Q: The target is a phage tail assembly protein from Gammaproteobacteria: MTQATQDTSEPTLPKWLKLVDESVTVTLKYPTLISGVLTDSLTMRAPSLKDWRASKIAGNGDYEKQELSLFGSLTGLSEVELLTLKFKDYQRLTAGYFRLVEEDDV

The starting nanobody, numbered sequentially along its chain, is: EVQLLESGGGEVQPGGSLRLSCAASGFTIDNYLMSWYRQAPGKQREWVSTIVYGDFTFYAESVKGRFTISRDNAKNTLYLQMSSLRAEDTAVYYCARSSYAVGYNDPEVIDVWGQGTLVTVKP

Folding the sequences together gives this model.
Amino acid sequence: MTQATQDTSEPTLPKWLKLVDESVTVTLKYPTLISGVLTDSLTMRAPSLKDWRASKIAGNGDYEKQELSLFGSLTGLSEVELLTLKFKDYQRLTAGYFRLVEEDDV
Amino acid sequence: EVQLLESGGGEVQPGGSLRLSCAASGFTIDNYLMSWYRQAPGKQREWVSTIVYGDFTFYAESVKGRFTISRDNAKNTLYLQMSSLRAEDTAVYYCARSSYAVGYNDPEVIDVWGQGTLVTVKP
Repeated sequence: MTQATQDTSEPTLPKWLKLVDESVTVTLKYPTLISGVLTDSLTMRAPSLKDWRASKIAGNGDYEKQELSLFGSLTGLSEVELLTLKFKDYQRLTAGYFRLVEEDDV
Repeated sequence: EVQLLESGGGEVQPGGSLRLSCAASGFTIDNYLMSWYRQAPGKQREWVSTIVYGDFTFYAESVKGRFTISRDNAKNTLYLQMSSLRAEDTAVYYCARSSYAVGYNDPEVIDVWGQGTLVTVKP
């Protein structure tokens, strides 16, 4: 079960995170060259059950491999491209992921 | 040296409150997913709560509305404010660190555990 309860004192979304439909757009603190294109934002779609199962297979018990596979599928980036992100921007992407998977309360 | 050290456990009456603390050393807690887990006698460790970058917080259904996770980045310390305590909350409480969002509520994702602090809620 991936469900969790949001904190009742949840603040407004940070300026670097925008939720639209079933996607989040994350503004990078450090614009990064990805495949030769200077990229200043990434969009992550909400995972489906298919996405989750594929990532679990790819990870084969290794959470790092599973997460890189999953985030790669959700953002359209390769694992090498994800590893190019500055650490703080990867953390922003992680926060975006949580916003997509933890919004299940009525 | 990476360490997590819990404190603040003790004995309380039902309906009581406790605040647990976890002092982290050797790393900056703001760079990681930080969690509380608990283990009642004879049971498996179970996830209680997680705080992530941007101060988003998540709770197990059994503690929702009663427990509050927080952190003080200046003190490099994680907290768990527990209120409306019940007998079933009796457990050793562990501070935990992980680097990965997938499996955030699975103890197998944890790469650093604290030693634990005992919370006993008397009947």

A: Every structure and binding effect discussed here is a computed prediction rather than a measurement.

Q: What happens with Tyr100Arg and Ala101Trp, in the binder's CDR3?

A: The pair is predicted to be very damaging. In the parent, the best design so far, Tyr100 lies against the target's Tyr63, Glu64 and Glu67. Binder Ala101 touches target Tyr97 and Phe98, and its backbone hydrogen-bonds to Glu67. The candidate has no reliable pose; tryptophan may be too bulky, but either mutation could be responsible.

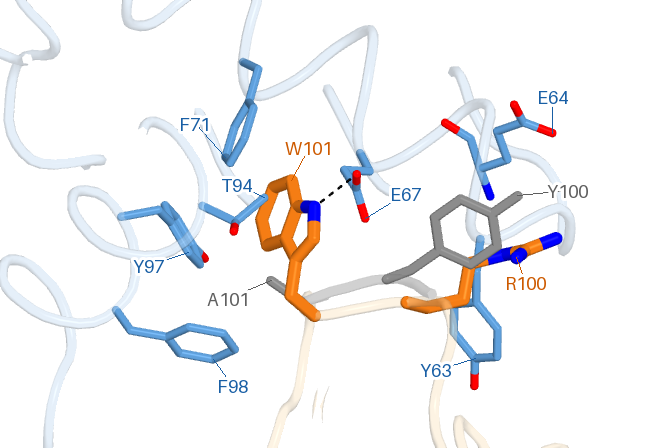
Tyr100Arg and Ala101Trp, with old side chains gray, new ones orange, and target residues, including Tyr63, Glu67 and Phe98, blue. Only one of the repeated predictions is pictured each time, with dashes for its possible hydrogen bonds; the text follows the consensus of the predictions, so the two can differ.

Q: What about Tyr100Ala with Val102Asn?

A: Computed binding drops sharply. The parent's Val102 nestles among target Trp52, Tyr63, Gln66 and Glu67, with a backbone hydrogen bond to Glu67. Making it polar while removing the ring at 100 plausibly costs nonpolar contact, though no dependable pose emerges to show this.

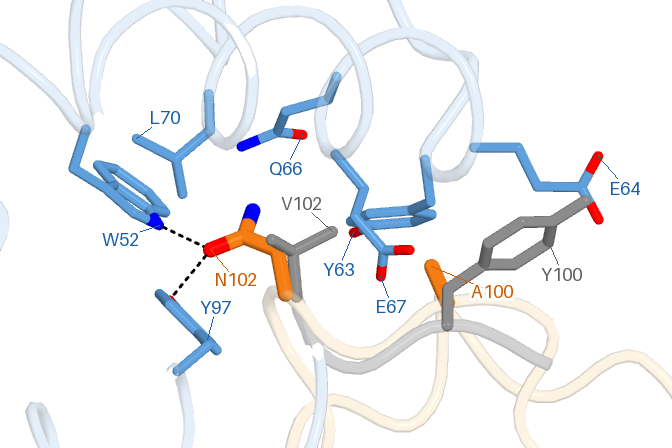
Tyr100Ala and Val102Asn beside target Trp52, Tyr63 and Glu67.

Q: And Phe56Tyr in CDR2, together with Tyr100Glu?

A: Computed binding goes down. Phe56 touches target Leu13, Pro14, Leu17, Ala95 and Arg99, whereas tyrosine keeps only Leu13. Glu100 retains the old neighbours but may be repelled by target Glu64 and Glu67. The whole binder also shifts, trading contacts elsewhere, so the cause is hard to assign.

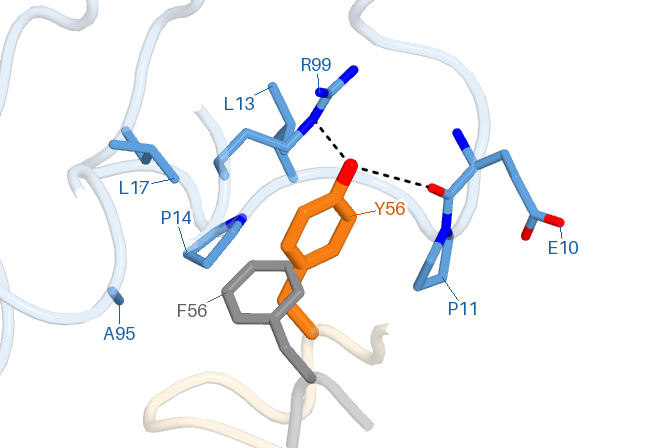
Phe56Tyr near target Leu13, Pro14, Leu17, Ala95 and Arg99.

Q: How do Gly103Phe and Val109Trp fare in CDR3?

A: They are predicted to be severely damaging. In the parent, Gly103 grazes target Trp52 and Tyr63, and Val109 rests on that same tyrosine. The candidate cannot be placed with confidence, perhaps because the added rings crowd this area.

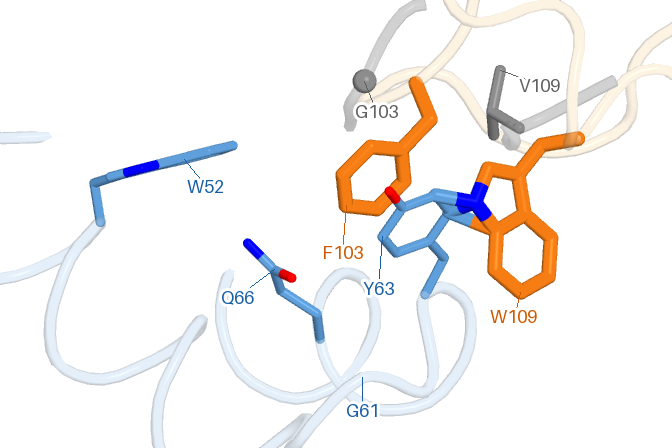
Gly103Phe and Val109Trp around target Trp52 and Tyr63.

Q: What does Phe56Glu do alongside Glu108Trp?

A: Computed binding falls steeply, and the pose becomes uncertain. Glutamate puts a charge where Phe56 meets the largely nonpolar patch around target Leu13 and Leu17, which is probably costly. Binder Glu108 only brushes target Tyr63, but a tryptophan there could contribute too.

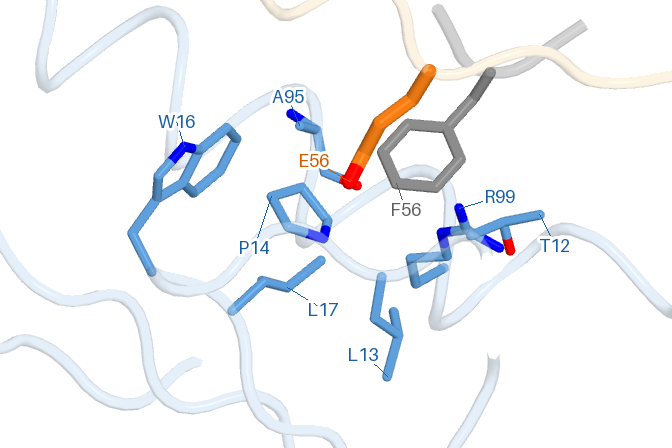
Phe56Glu with target Leu13, Pro14, Leu17 and Arg99.

Q: And Tyr53Pro alone, in CDR2?

A: This is predicted to be advantageous, and the candidate becomes the parent. Tyrosine touches target Trp16, Lys88, Gln91 and Arg92; proline touches only Gln91. Among other changes, a backbone hydrogen bond to Gln91 passes from binder Asn31 to Ser99, and binder Tyr104 loses its hydrogen bond to target Glu102. The contacts do not readily explain the gain, though proline may steady the loop.

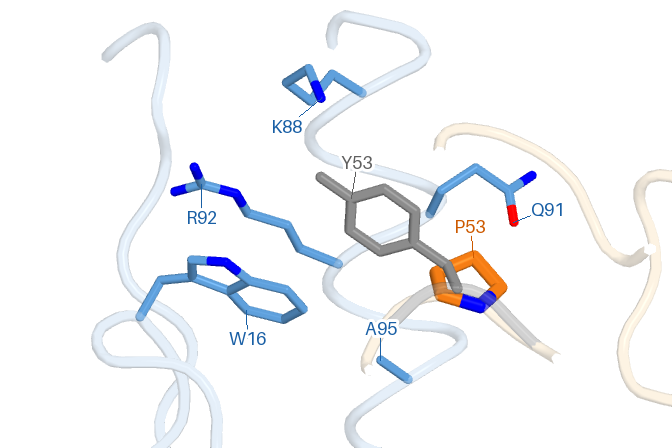
Tyr53Pro among target Trp16, Lys88, Gln91 and Arg92.

Q: What is the effect of Tyr104Phe in CDR3?

A: It is predicted to be tolerated, with essentially no change, so the parent stays. Either ring rests on target Phe98. The hydroxyl has no steady target partner in this parent, which may be why it is dispensable.

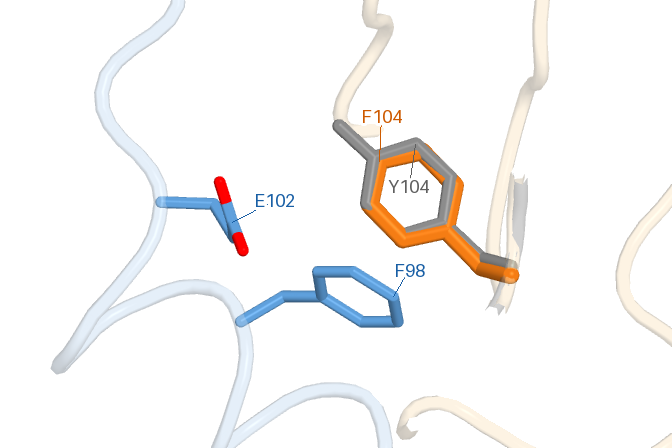
Tyr104Phe next to target Phe98 and Glu102.

Q: How about Val102His?

A: Computed binding goes far down. Histidine keeps the backbone hydrogen bond to target Glu67 and still meets Tyr63 and Gln66, but loses valine's close fit against Trp52 and Glu67. A larger, polar ring seems poorly matched to this niche.

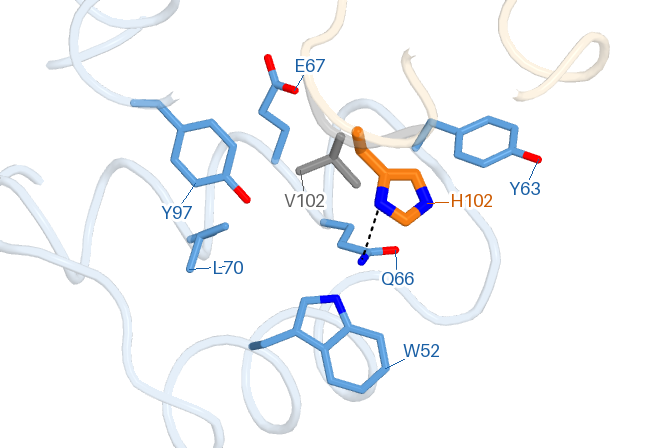
Val102His amid target Trp52, Tyr63, Gln66 and Glu67.

Q: What comes of Ala101Phe with Asp106Leu?

A: The combination is predicted to be highly damaging. In the parent, Ala101 fits against target Thr94, Tyr97 and Phe98, while Asp106, also in CDR3, touches and hydrogen-bonds to target Tyr63. Phenylalanine may overfill its space, and leucine's side chain cannot hydrogen-bond, but without a trustworthy pose both explanations are inferences.

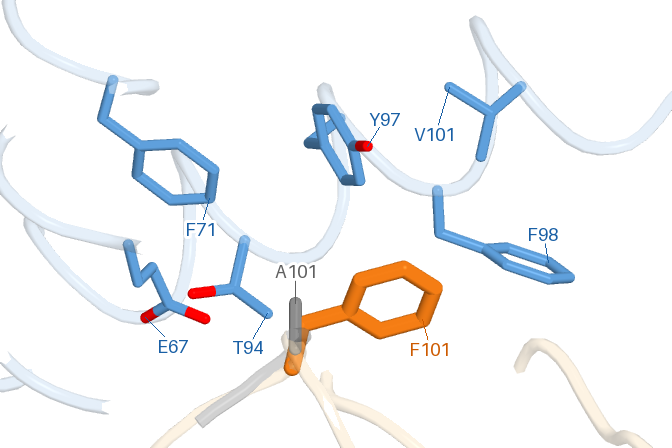
Ala101Phe facing target Glu67, Thr94, Tyr97 and Phe98.

Q: And in CDR1, Asn31Gln plus Tyr32Pro?

A: Together they lower computed binding. Both original residues lean on target Phe87, and Asn31 hydrogen-bonds to target Lys88. Their replacements only skim the surface, suggesting that CDR1's hold on this helix matters.

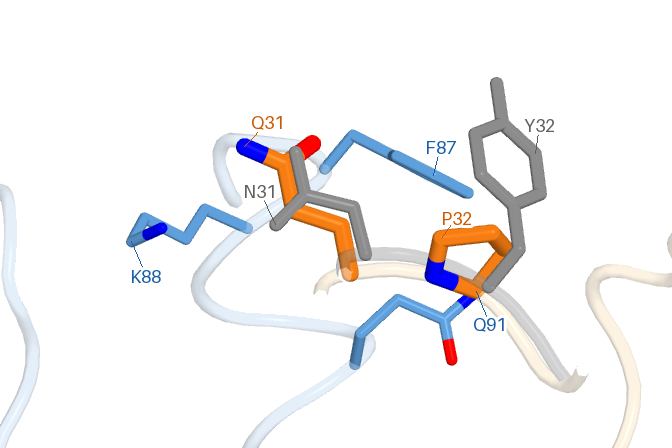
Asn31Gln and Tyr32Pro by target Phe87, Lys88 and Gln91.

Q: What does Val102Ser do?

A: It is predicted to be damaging. Serine preserves the backbone hydrogen bond to target Glu67 but gives up the packing against Trp52, Tyr63, Gln66 and Glu67. Taken with histidine, this suggests that valine's compact, nonpolar shape contributes beyond the backbone bond.

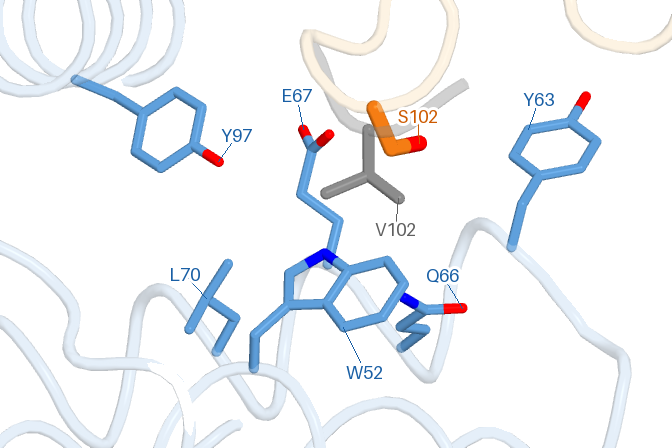
Val102Ser with target Trp52, Tyr63, Gln66 and Glu67.

Q: How do Asn31Asp in CDR1 and Ser99Thr in CDR3 fare?

A: Computed binding goes up, and both mutations are carried forward. Asp31 stays against target Phe87 and turns the hydrogen bond with target Lys88 into a salt bridge. Thr99, like serine, touches target Phe87 and makes a backbone hydrogen bond to Gln91. The charge pairing is a plausible reason, but neither mutation appears alone.

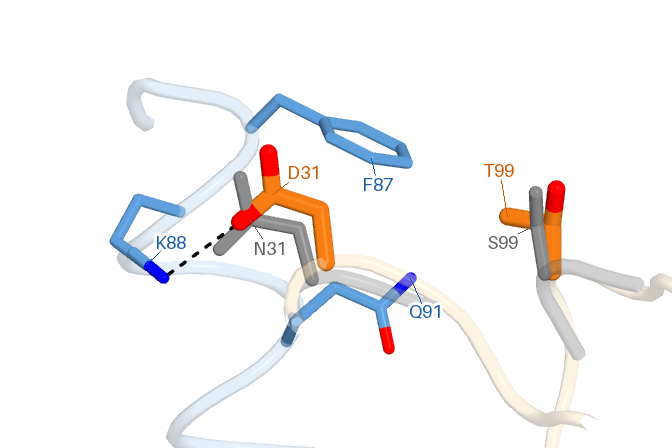
Asn31Asp and Ser99Thr alongside target Phe87, Lys88 and Gln91.

Q: What about Gly54Ile in CDR2 with Tyr100Arg?

A: This candidate is predicted to be damaging. Arginine replaces tyrosine's hydrogen bond to target Glu64 with salt bridges to Glu64 and Glu67 and a hydrogen bond to Tyr90. Isoleucine reaches target Pro14, Trp16, Leu17 and Ala95, a patch glycine hardly meets. However, binder Phe56 loses target Leu13, Leu17 and Ala95, so the new contacts may come at the expense of more useful ones.

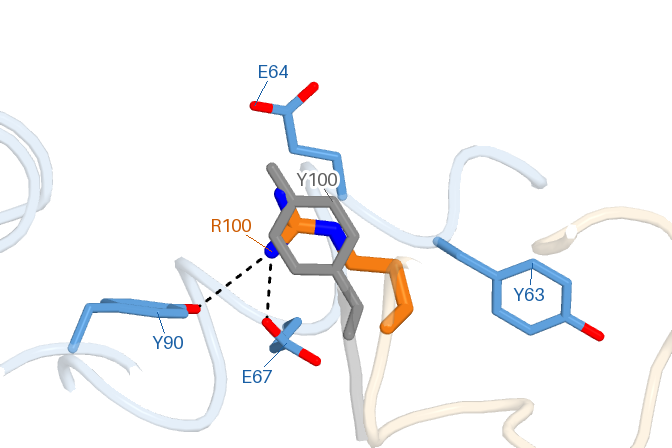
Tyr100Arg near target Tyr63, Glu64, Glu67 and Tyr90.

Q: And Tyr59Asn in CDR2 with Tyr104Phe?

A: Computed binding is about level, and neither mutation is kept. Position 59 has no persistent target contact with either side chain, and the ring at 104 still lies on target Phe98.

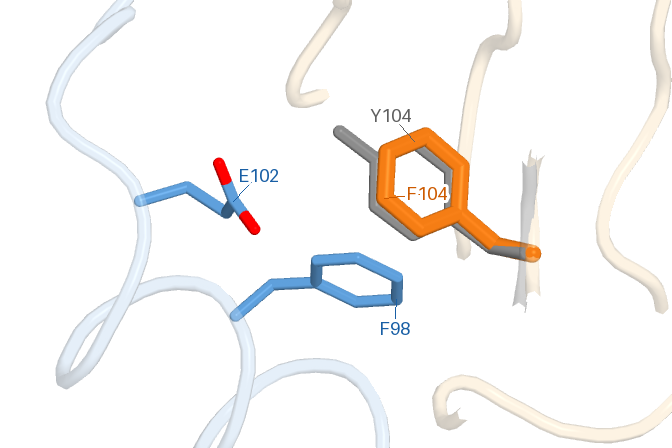
Tyr104Phe beside target Phe98 and Glu102.

Q: What happens with Tyr100Phe and Val109Ala?

A: The pair is predicted to be advantageous, giving a new parent. Phe100 remains against target Glu64, Glu67 and Tyr90, without tyrosine's hydrogen bond to Glu64. Ala109, like valine, touches target Tyr63. The hydroxyl thus seems unnecessary, but these contacts explain neither the gain nor which mutation supplies it.

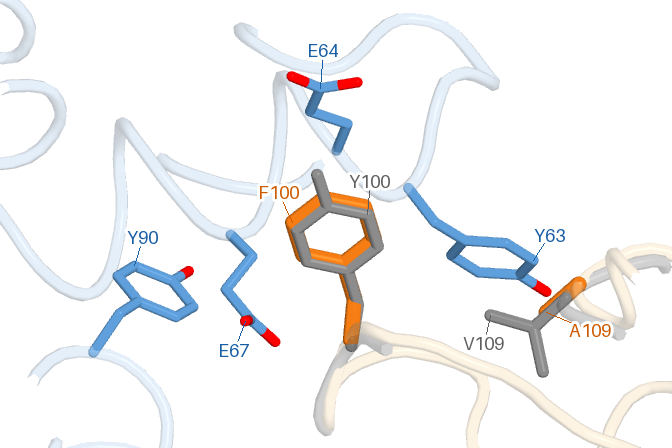
Tyr100Phe and Val109Ala with target Tyr63, Glu64, Glu67 and Tyr90.

Q: How about Gly54Trp with Thr99Leu?

A: Computed binding declines. Tryptophan adds contact with target Pro14, Trp16 and Ala95, while leucine keeps Phe87 but lacks threonine's backbone hydrogen bond to Gln91. Binder Asp30 also loses its salt bridge to target Lys88, and binder Pro53 and Phe100 part from target Gln91 and Tyr90, respectively. The extra bulk may unseat the binder from this helix.

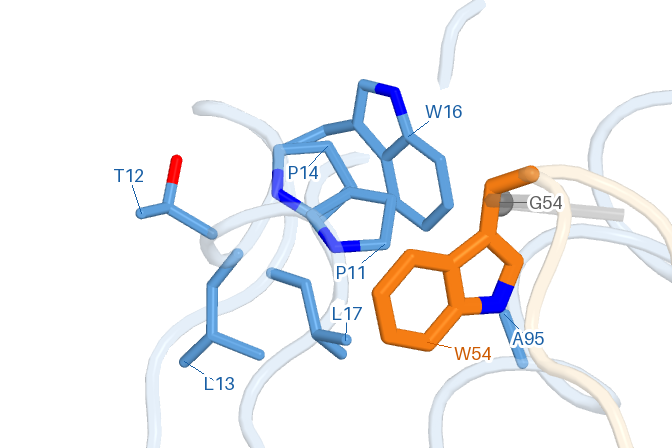
Gly54Trp near target Pro14, Trp16 and Ala95.

Q: What do Pro53Tyr and Ala101Pro do?

A: They are predicted to be very damaging, leaving no credible pose. The reversion undoes an earlier gain beside target Gln91, although the starting design docks with that tyrosine. Proline at 101 has no backbone NH, so it probably breaks alanine's hydrogen bond to target Glu67.

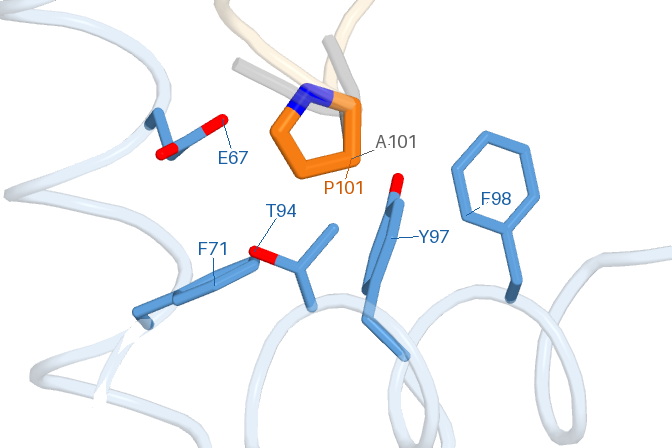
Ala101Pro by target Glu67, Tyr97 and Phe98.

Q: And Pro53Gln with Ala101Ile?

A: Computed binding goes down. Glutamine keeps target Gln91 and adds Trp16. Isoleucine retains the backbone bond to target Glu67 and contact with Tyr97, but exchanges Phe98 for Phe71 and Thr94. Binder Leu33 and Tyr104 also lose target Phe98, so loosened packing around that ring, or the missing proline, may be the cost.

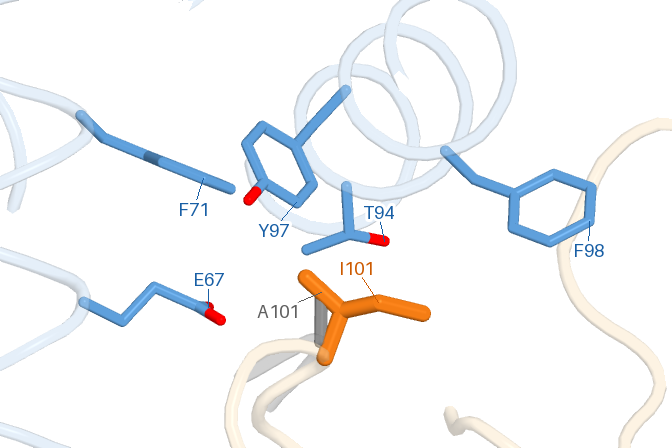
Ala101Ile among target Glu67, Phe71, Thr94, Tyr97 and Phe98.

Q: Which design is best overall?

A: It carries Asn31Asp, Tyr53Pro, Ser99Thr, Tyr100Phe and Val109Ala. Its computed binding is far above the starting design's, and its interface is predicted with confidence. Its sequence is: EVQLLESGGGEVQPGGSLRLSCAASGFTIDDYLMSWYRQAPGKQREWVSTIVPGDFTFYAESVKGRFTISRDNAKNTLYLQMSSLRAEDTAVYYCARSTFAVGYNDPEAIDVWGQGTLVTVKP

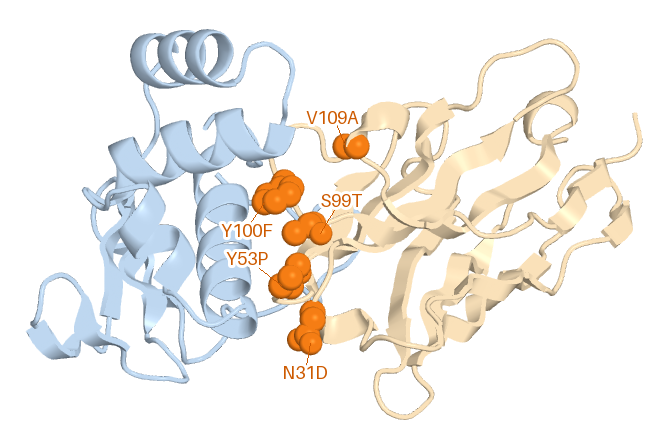
The final complex, with the target pale blue, the binder pale orange, and side chains that differ from the start as orange spheres.

Q: What does this target want from a binder?

A: The predictions favor a CDR3 with phenylalanine at 100, small alanine at 101 and compact, nonpolar valine at 102, the latter two bonding through their backbones to target Glu67. Binder Asp106 and Ala109 meet target Tyr63. Along the helix bearing target Phe87, Lys88 and Gln91, the favored binder has aspartates at 30 and 31 to pair with the lysine, plus Tyr32, Pro53 and Thr99. Binder Phe56 covers target Leu13 and Leu17, while binder Leu33, Val52, Phe58 and either tyrosine or phenylalanine at 104 surround target Phe98.

The clearest thing to avoid is a polar replacement at binder position 102. On the evidence of paired mutations only, the predictions also disfavor bulk at 54, 101, 103 and 109, proline at 32 or 101, and charge at 56 or 100. They generally favor preserving the existing fit over enlarging side chains to reach more of the target.